The target is a eukaryotic tautomerase, or possibly one domain of it, and the binder is an antibody Fv made of a heavy-chain and a light-chain variable domain.

Target sequence: MPTVTIDTSATIADTAVPELINAMSLVLSKAAGAPPEHVHINLRTACTMTWGSKLGGRDGNPHTAQLRLTLGSPLEAAPKNAIITGICELLAPHVPKASTQFYFENVSIDNLAIDGLLLPDLIARDAPKA

Starting design: VH: QVQLQQSGAELVKPGASVKLSCKASGYTFTRYEIYWVKQRPGQGLEWIGEIFPLFDFTNFNEKFKSKATLTVDKSSSTAYMQLSSLTSEDSAVYYCTRQNHDSYWGQGTLVTVSA VL: DIQMTQSPASLSVSVGETVTITCRASENIWKTLAWYQQKQGKSPQLLVYAASKLADGVPSRFSGSGSGTQYSLKINSLQSEDFGSYYCQHSYKYPHTFGGGTKLEIK

The site is mostly helical. The heavy chain faces the target helix carrying E19, N22, A23, L26, V27 and K30, along with L90 on another helix. The light chain covers target P35, E37 and H38 and reaches toward L122, I123 and P128. Numbering runs sequentially along each chain and follows no antibody scheme.

Every structure and outcome here comes from computer prediction, not from measurement. Each candidate is made from the incumbent, the best design so far, and compared with it.

Q: What do heavy-chain R31P and F57I do to the starting design?

A: Predicted affinity falls sharply. In the incumbent, heavy-chain R31 in CDR-H1 lies against target E19, A23 and L90 and makes a backbone hydrogen bond to N22, while F57 in CDR-H2 rests on target K30. The candidate cannot be placed reliably, so its contacts are unknown. Proline may distort the loop, but either substitution could be responsible.

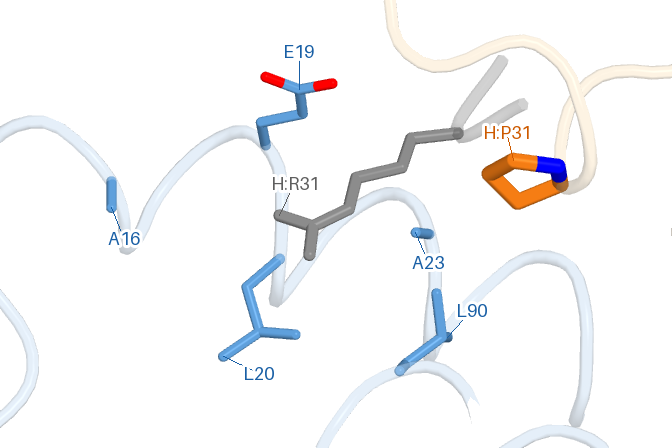
Heavy-chain R31P near target E19, A23 and L90, with the old side chain gray, the new one orange and target residues blue. Only one of the repeated predictions is pictured each time, with dashes for its possible hydrogen bonds; the text goes by what most predictions agree on, which may be fewer bonds.

Q: How does heavy-chain R31T fare with heavy-chain E50W?

A: This candidate comes out far behind in the prediction, again without a trustworthy binding geometry. Threonine is much shorter than the arginine that reaches target L90. Tryptophan replaces a CDR-H2 glutamate that forms a salt bridge with target K30, so lost charge pairing and added bulk are both plausible costs.

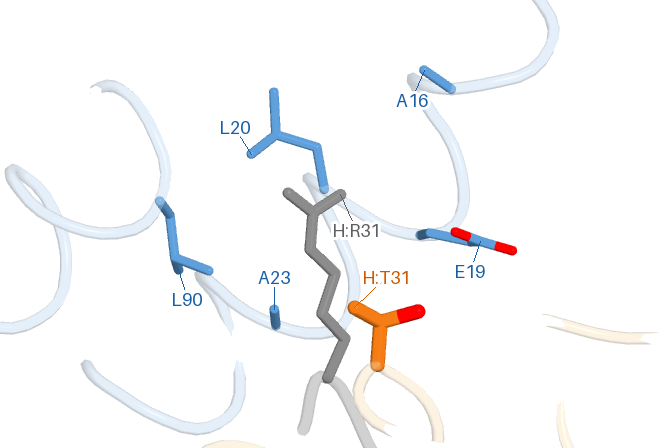
Heavy-chain R31T beside target E19, A23 and L90.

Q: What about heavy-chain R31K with light-chain Y94R?

A: By the model, the candidate is much less likely to bind, and no dependable complex emerges. Lysine keeps the positive charge at heavy-chain 31. Light-chain Y94 in CDR-L3, however, hydrogen-bonds to target K30, and an arginine there could repel that lysine. The two effects cannot be separated.

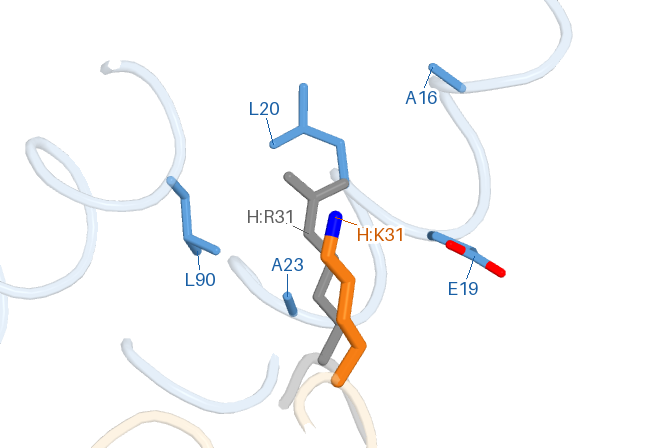
Heavy-chain R31K with target E19, A23 and L90.

Q: What follows from heavy-chain E33D and L54F?

A: Predicted affinity rises, and the candidate becomes the incumbent. In CDR-H1, the shorter D33 keeps the glutamate's contact with target L26 and its salt bridge to K30. In CDR-H2, L54 meets only target L90, whereas F54 spreads across V27, G86, E89 and L90. Heavy-chain F52 also gains target K30, while light-chain T69 leaves P128. A broad ring filling the space between helices is an attractive explanation, though D33 may contribute.

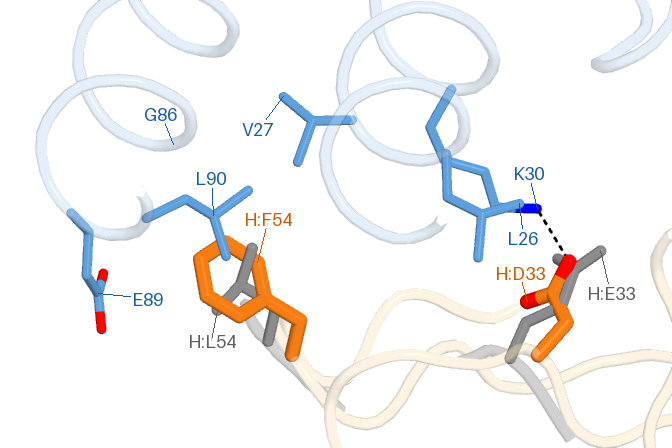
Heavy-chain L54F and E33D among target L26, V27, K30, G86, E89 and L90.

Q: What happens with heavy-chain Y27L and light-chain N28T?

A: The pair is predicted to destabilize the complex, so the incumbent stays. Both positions are peripheral. Heavy-chain 27 in CDR-H1 only grazes target E19 as either residue, and light-chain 28 in CDR-L1 goes from brushing D126 to brushing D126, A127 and P128. Elsewhere, heavy-chain N100 loses its close fit against target N22. These small changes do not clearly explain the result.

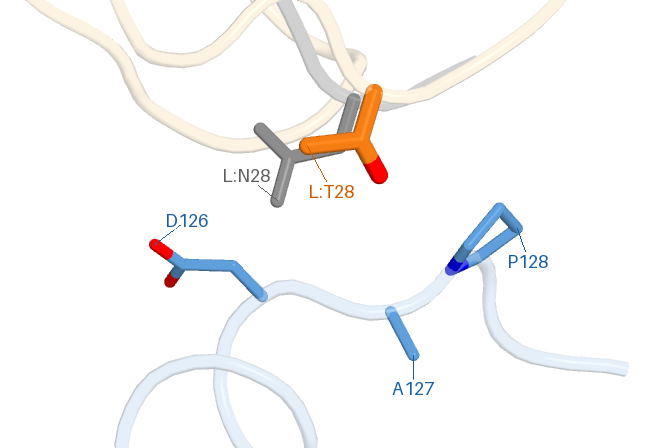
Light-chain N28T near target D126, A127 and P128.

Q: Where do heavy-chain F57D and light-chain T32V lead?

A: The candidate comes out ahead in the prediction, and both substitutions carry forward. Light-chain V32 in CDR-L1 keeps the threonine's contacts with target P35 and H38 and adds E37. Heavy-chain H101 also settles against E37, while light-chain S91 loses its hydrogen bond to it. Heavy-chain D57 touches target K30 more lightly than the phenylalanine does. A negative charge near that lysine and a snugger nonpolar fit at light-chain 32 could each help.

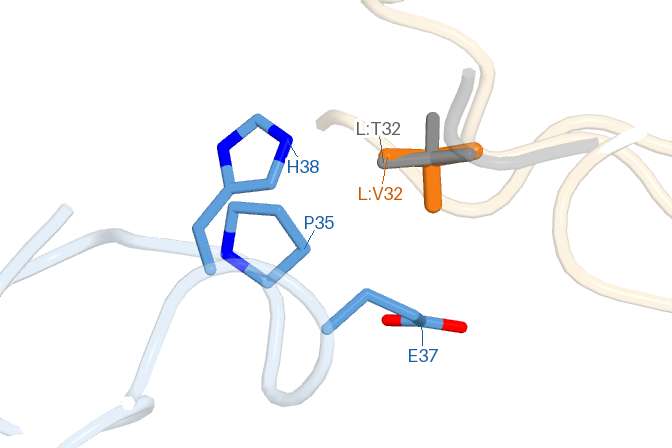
Light-chain T32V against target P35, E37 and H38.

Q: How do heavy-chain F54N and light-chain S91I compare with this incumbent?

A: Predicted affinity falls. The small, polar N54 gives up target V27 and G86 and only skims E89 and L90, which suggests that the ring's coverage matters. In CDR-L3, light-chain S91 is in faint contact with target P35 and E37, and I91 retains only a faint contact with P35. Light-chain V32 also loses E37. Neither substitution is kept.

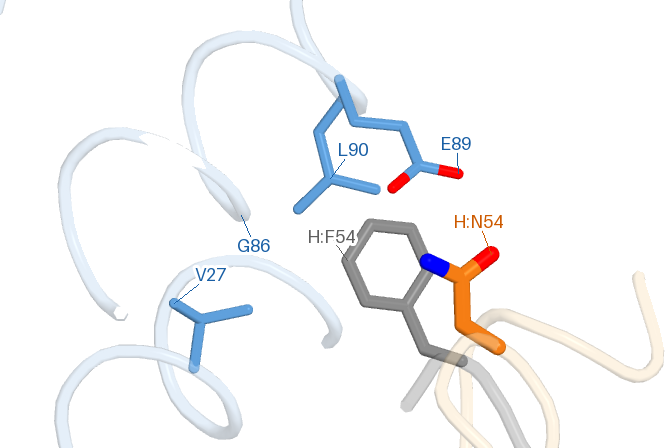
Heavy-chain F54N facing target V27, G86, E89 and L90.

Q: What is the effect of heavy-chain R31L with light-chain Y92E?

A: The model makes this candidate less likely to bind. Heavy-chain L31 retains target E19, A23 and the backbone bond to N22, but not L90. In CDR-L3, light-chain E92 keeps the tyrosine's contact with target P35 and loses H38. Heavy-chain F54 also slips off V27 and G86, and light-chain W30 off L119. The cost may be spread over these losses.

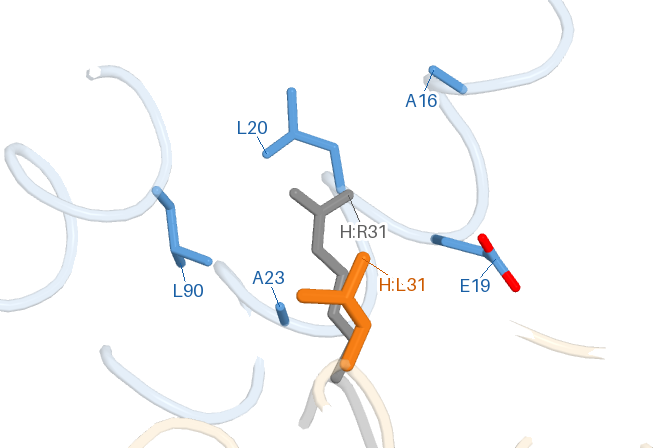
Heavy-chain R31L alongside target E19, A23 and L90.

Q: And heavy-chain F54I with light-chain Y94D?

A: This combination finishes behind the incumbent in the prediction. Heavy-chain I54 is hydrophobic, yet like asparagine it merely brushes target E89 and L90, so size and shape probably count as well. Light-chain D94 loses the tyrosine's hydrogen bond to target K30 and finds no lasting partner, perhaps because it is too short. Heavy-chain H101 also loses target E37.

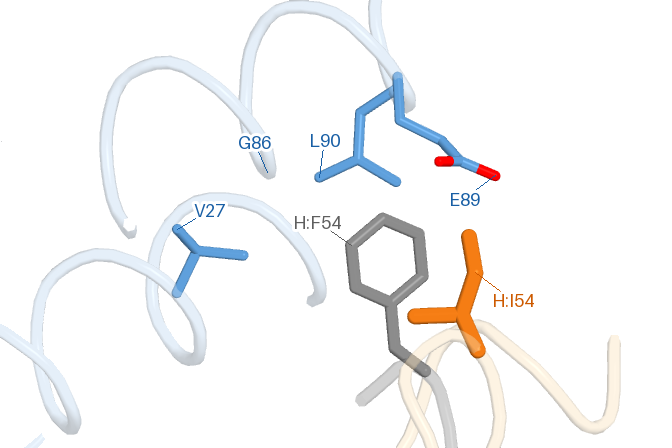
Heavy-chain F54I near target V27, G86, E89 and L90.

Q: What comes of heavy-chain D33Y and N59D?

A: They are predicted to destabilize the complex severely. Y33 still lies against target L26 but cannot form a salt bridge with K30. That lysine now pairs with heavy-chain D57 and with D59 in CDR-H2, where asparagine only grazes it, and it parts from E50 and F52. Light-chain S67 gains a hydrogen bond to target D126, but V32 loses E37 and K31 sits near the like-charged target R125. The new salt bridges apparently do not make up for the original arrangement.

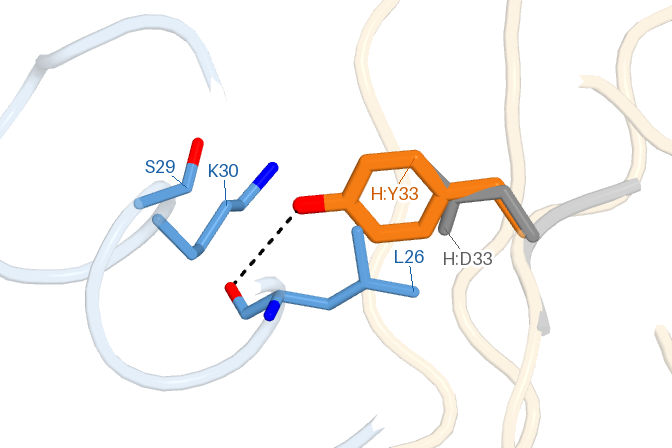
Heavy-chain D33Y beside target L26, S29 and K30.

Q: How does the model judge heavy-chain R31H and F55L?

A: The candidate is more likely to bind, by the model, and takes over as incumbent. H31 keeps target E19, A23 and the backbone bond to N22 while giving up L90. In CDR-H2, F55 lies against target V27 and G86, whereas L55 only skims V27 and K30. The contacts do not explain the gain. H31 has the same partners as the earlier L31, and neither substitution is tested alone.

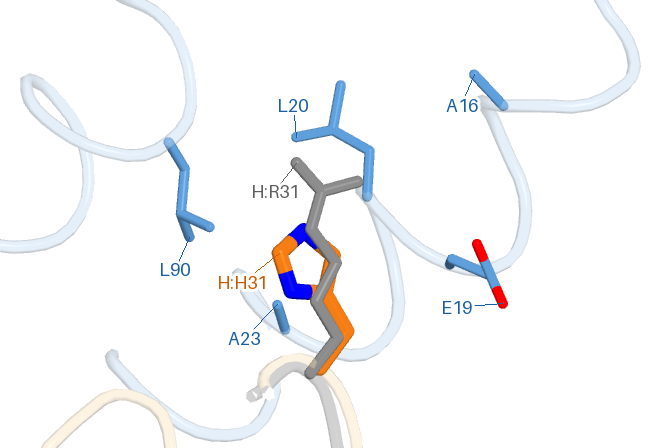
Heavy-chain R31H next to target E19, A23 and L90.

Q: What do heavy-chain F52V and N100S bring?

A: Predicted affinity falls a long way. F52 in CDR-H2 spans target A23, L26 and K30, but valine reaches only L26. In CDR-H3, serine loses the hydrogen bond from N100 to target N22. Heavy-chain D33 also loses L26 and its K30 salt bridge, and F54 loses G86. Heavy-chain L55 gains a firmer contact with target V27 and light-chain S91 bonds to E37, but shrinking both side chains seems to loosen the hold on the helix.

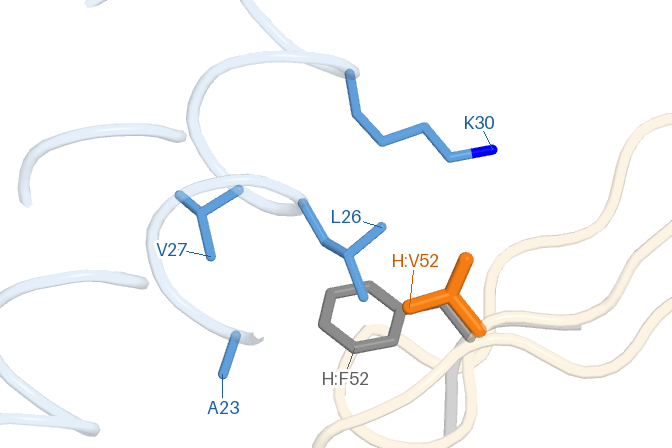
Heavy-chain F52V facing target A23, L26, V27 and K30.

Q: What happens when heavy-chain F54D joins light-chain Y94L?

A: The prediction puts this candidate far behind and cannot settle on a binding geometry. Aspartate would replace the ring with a negative charge beside target E89 and the nonpolar V27 and L90. Leucine lacks the tyrosine's hydroxyl for bonding to target K30. Either change could be costly.

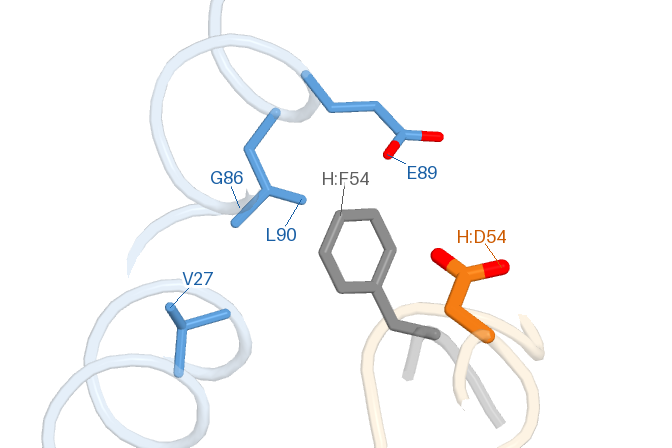
Heavy-chain F54D, laid onto the incumbent's pose, with target V27, G86, E89 and L90.

Q: How do heavy-chain Y32R and E50S perform?

A: Together they are predicted to destabilize the complex. R32 in CDR-H1 keeps the tyrosine's contacts with target E19 and N22, adding a salt bridge to the first and a hydrogen bond to the second. However, heavy-chain T28 trades its hydrogen bonds to E19 for simple contact, and S50 loses the salt bridge to target K30. These losses appear to outweigh the new bonds.

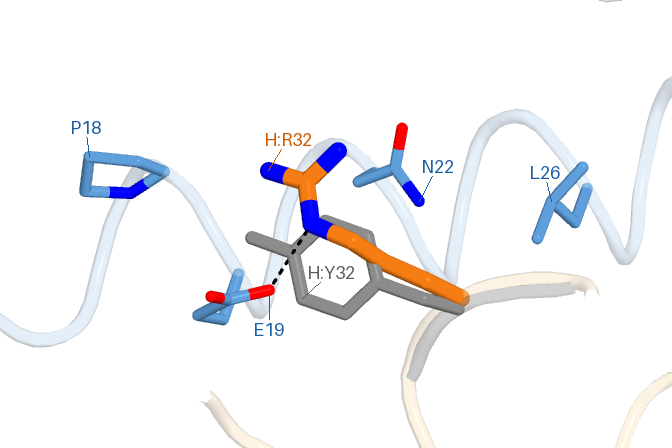
Heavy-chain Y32R near target P18, E19, N22 and L26.

Q: What is the result of heavy-chain N100R with light-chain Y92T?

A: Predicted affinity is about level, and the incumbent stays. Heavy-chain R100 preserves the hydrogen bond to target N22 and also lies against N22 and P36. Light-chain T92 loses target H38 and only brushes P35. A gain may offset a loss, or both changes may matter little.

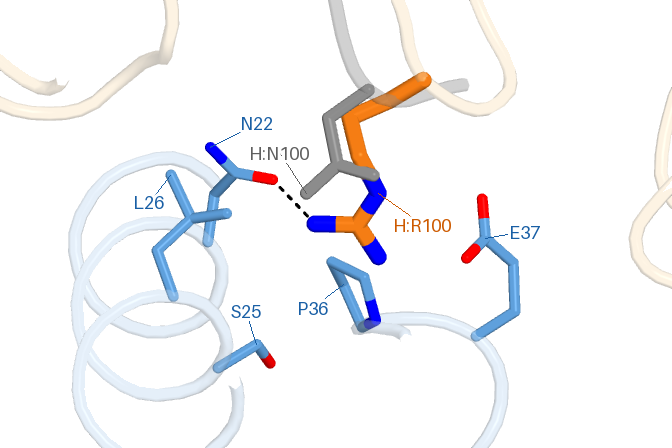
Heavy-chain N100R among target N22, S25, L26, P36 and E37.

The best design overall carries heavy-chain R31H, E33D, L54F, F55L and F57D, plus light-chain T32V. It comes out far ahead of the start in the prediction, with a confidently modelled interface.

Final design: VH: QVQLQQSGAELVKPGASVKLSCKASGYTFTHYDIYWVKQRPGQGLEWIGEIFPFLDDTNFNEKFKSKATLTVDKSSSTAYMQLSSLTSEDSAVYYCTRQNHDSYWGQGTLVTVSA VL: DIQMTQSPASLSVSVGETVTITCRASENIWKVLAWYQQKQGKSPQLLVYAASKLADGVPSRFSGSGSGTQYSLKINSLQSEDFGSYYCQHSYKYPHTFGGGTKLEIK

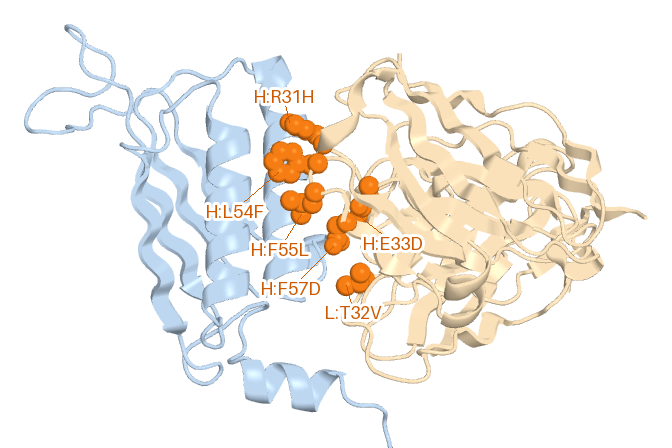
The whole final complex, with the target pale blue, the binder pale orange and side chains that differ from the start as orange spheres.

Because substitutions come in pairs, what this target wants is an inference. Around target K30, the predictions favor acids at heavy-chain 33 and 50, with heavy-chain D57 nearby and light-chain Y94 supplying a hydrogen bond. They favor aromatic rings at heavy-chain 52, over target A23, L26 and K30, and at heavy-chain 54, over V27, G86, E89 and L90.

At target E19 and N22, the favored design uses heavy-chain T28, H31 and Y32, plus a side chain at 100 long enough to hydrogen-bond to N22. Light-chain V32 and Y92 cover target P35 and H38, though 92 may tolerate change, and W30 lies against H38, L122 and I123.

The predictions argue against shrinking the rings at heavy-chain 52 and 54, replacing light-chain Y94, or giving up the established K30 salt bridges for new bonds elsewhere.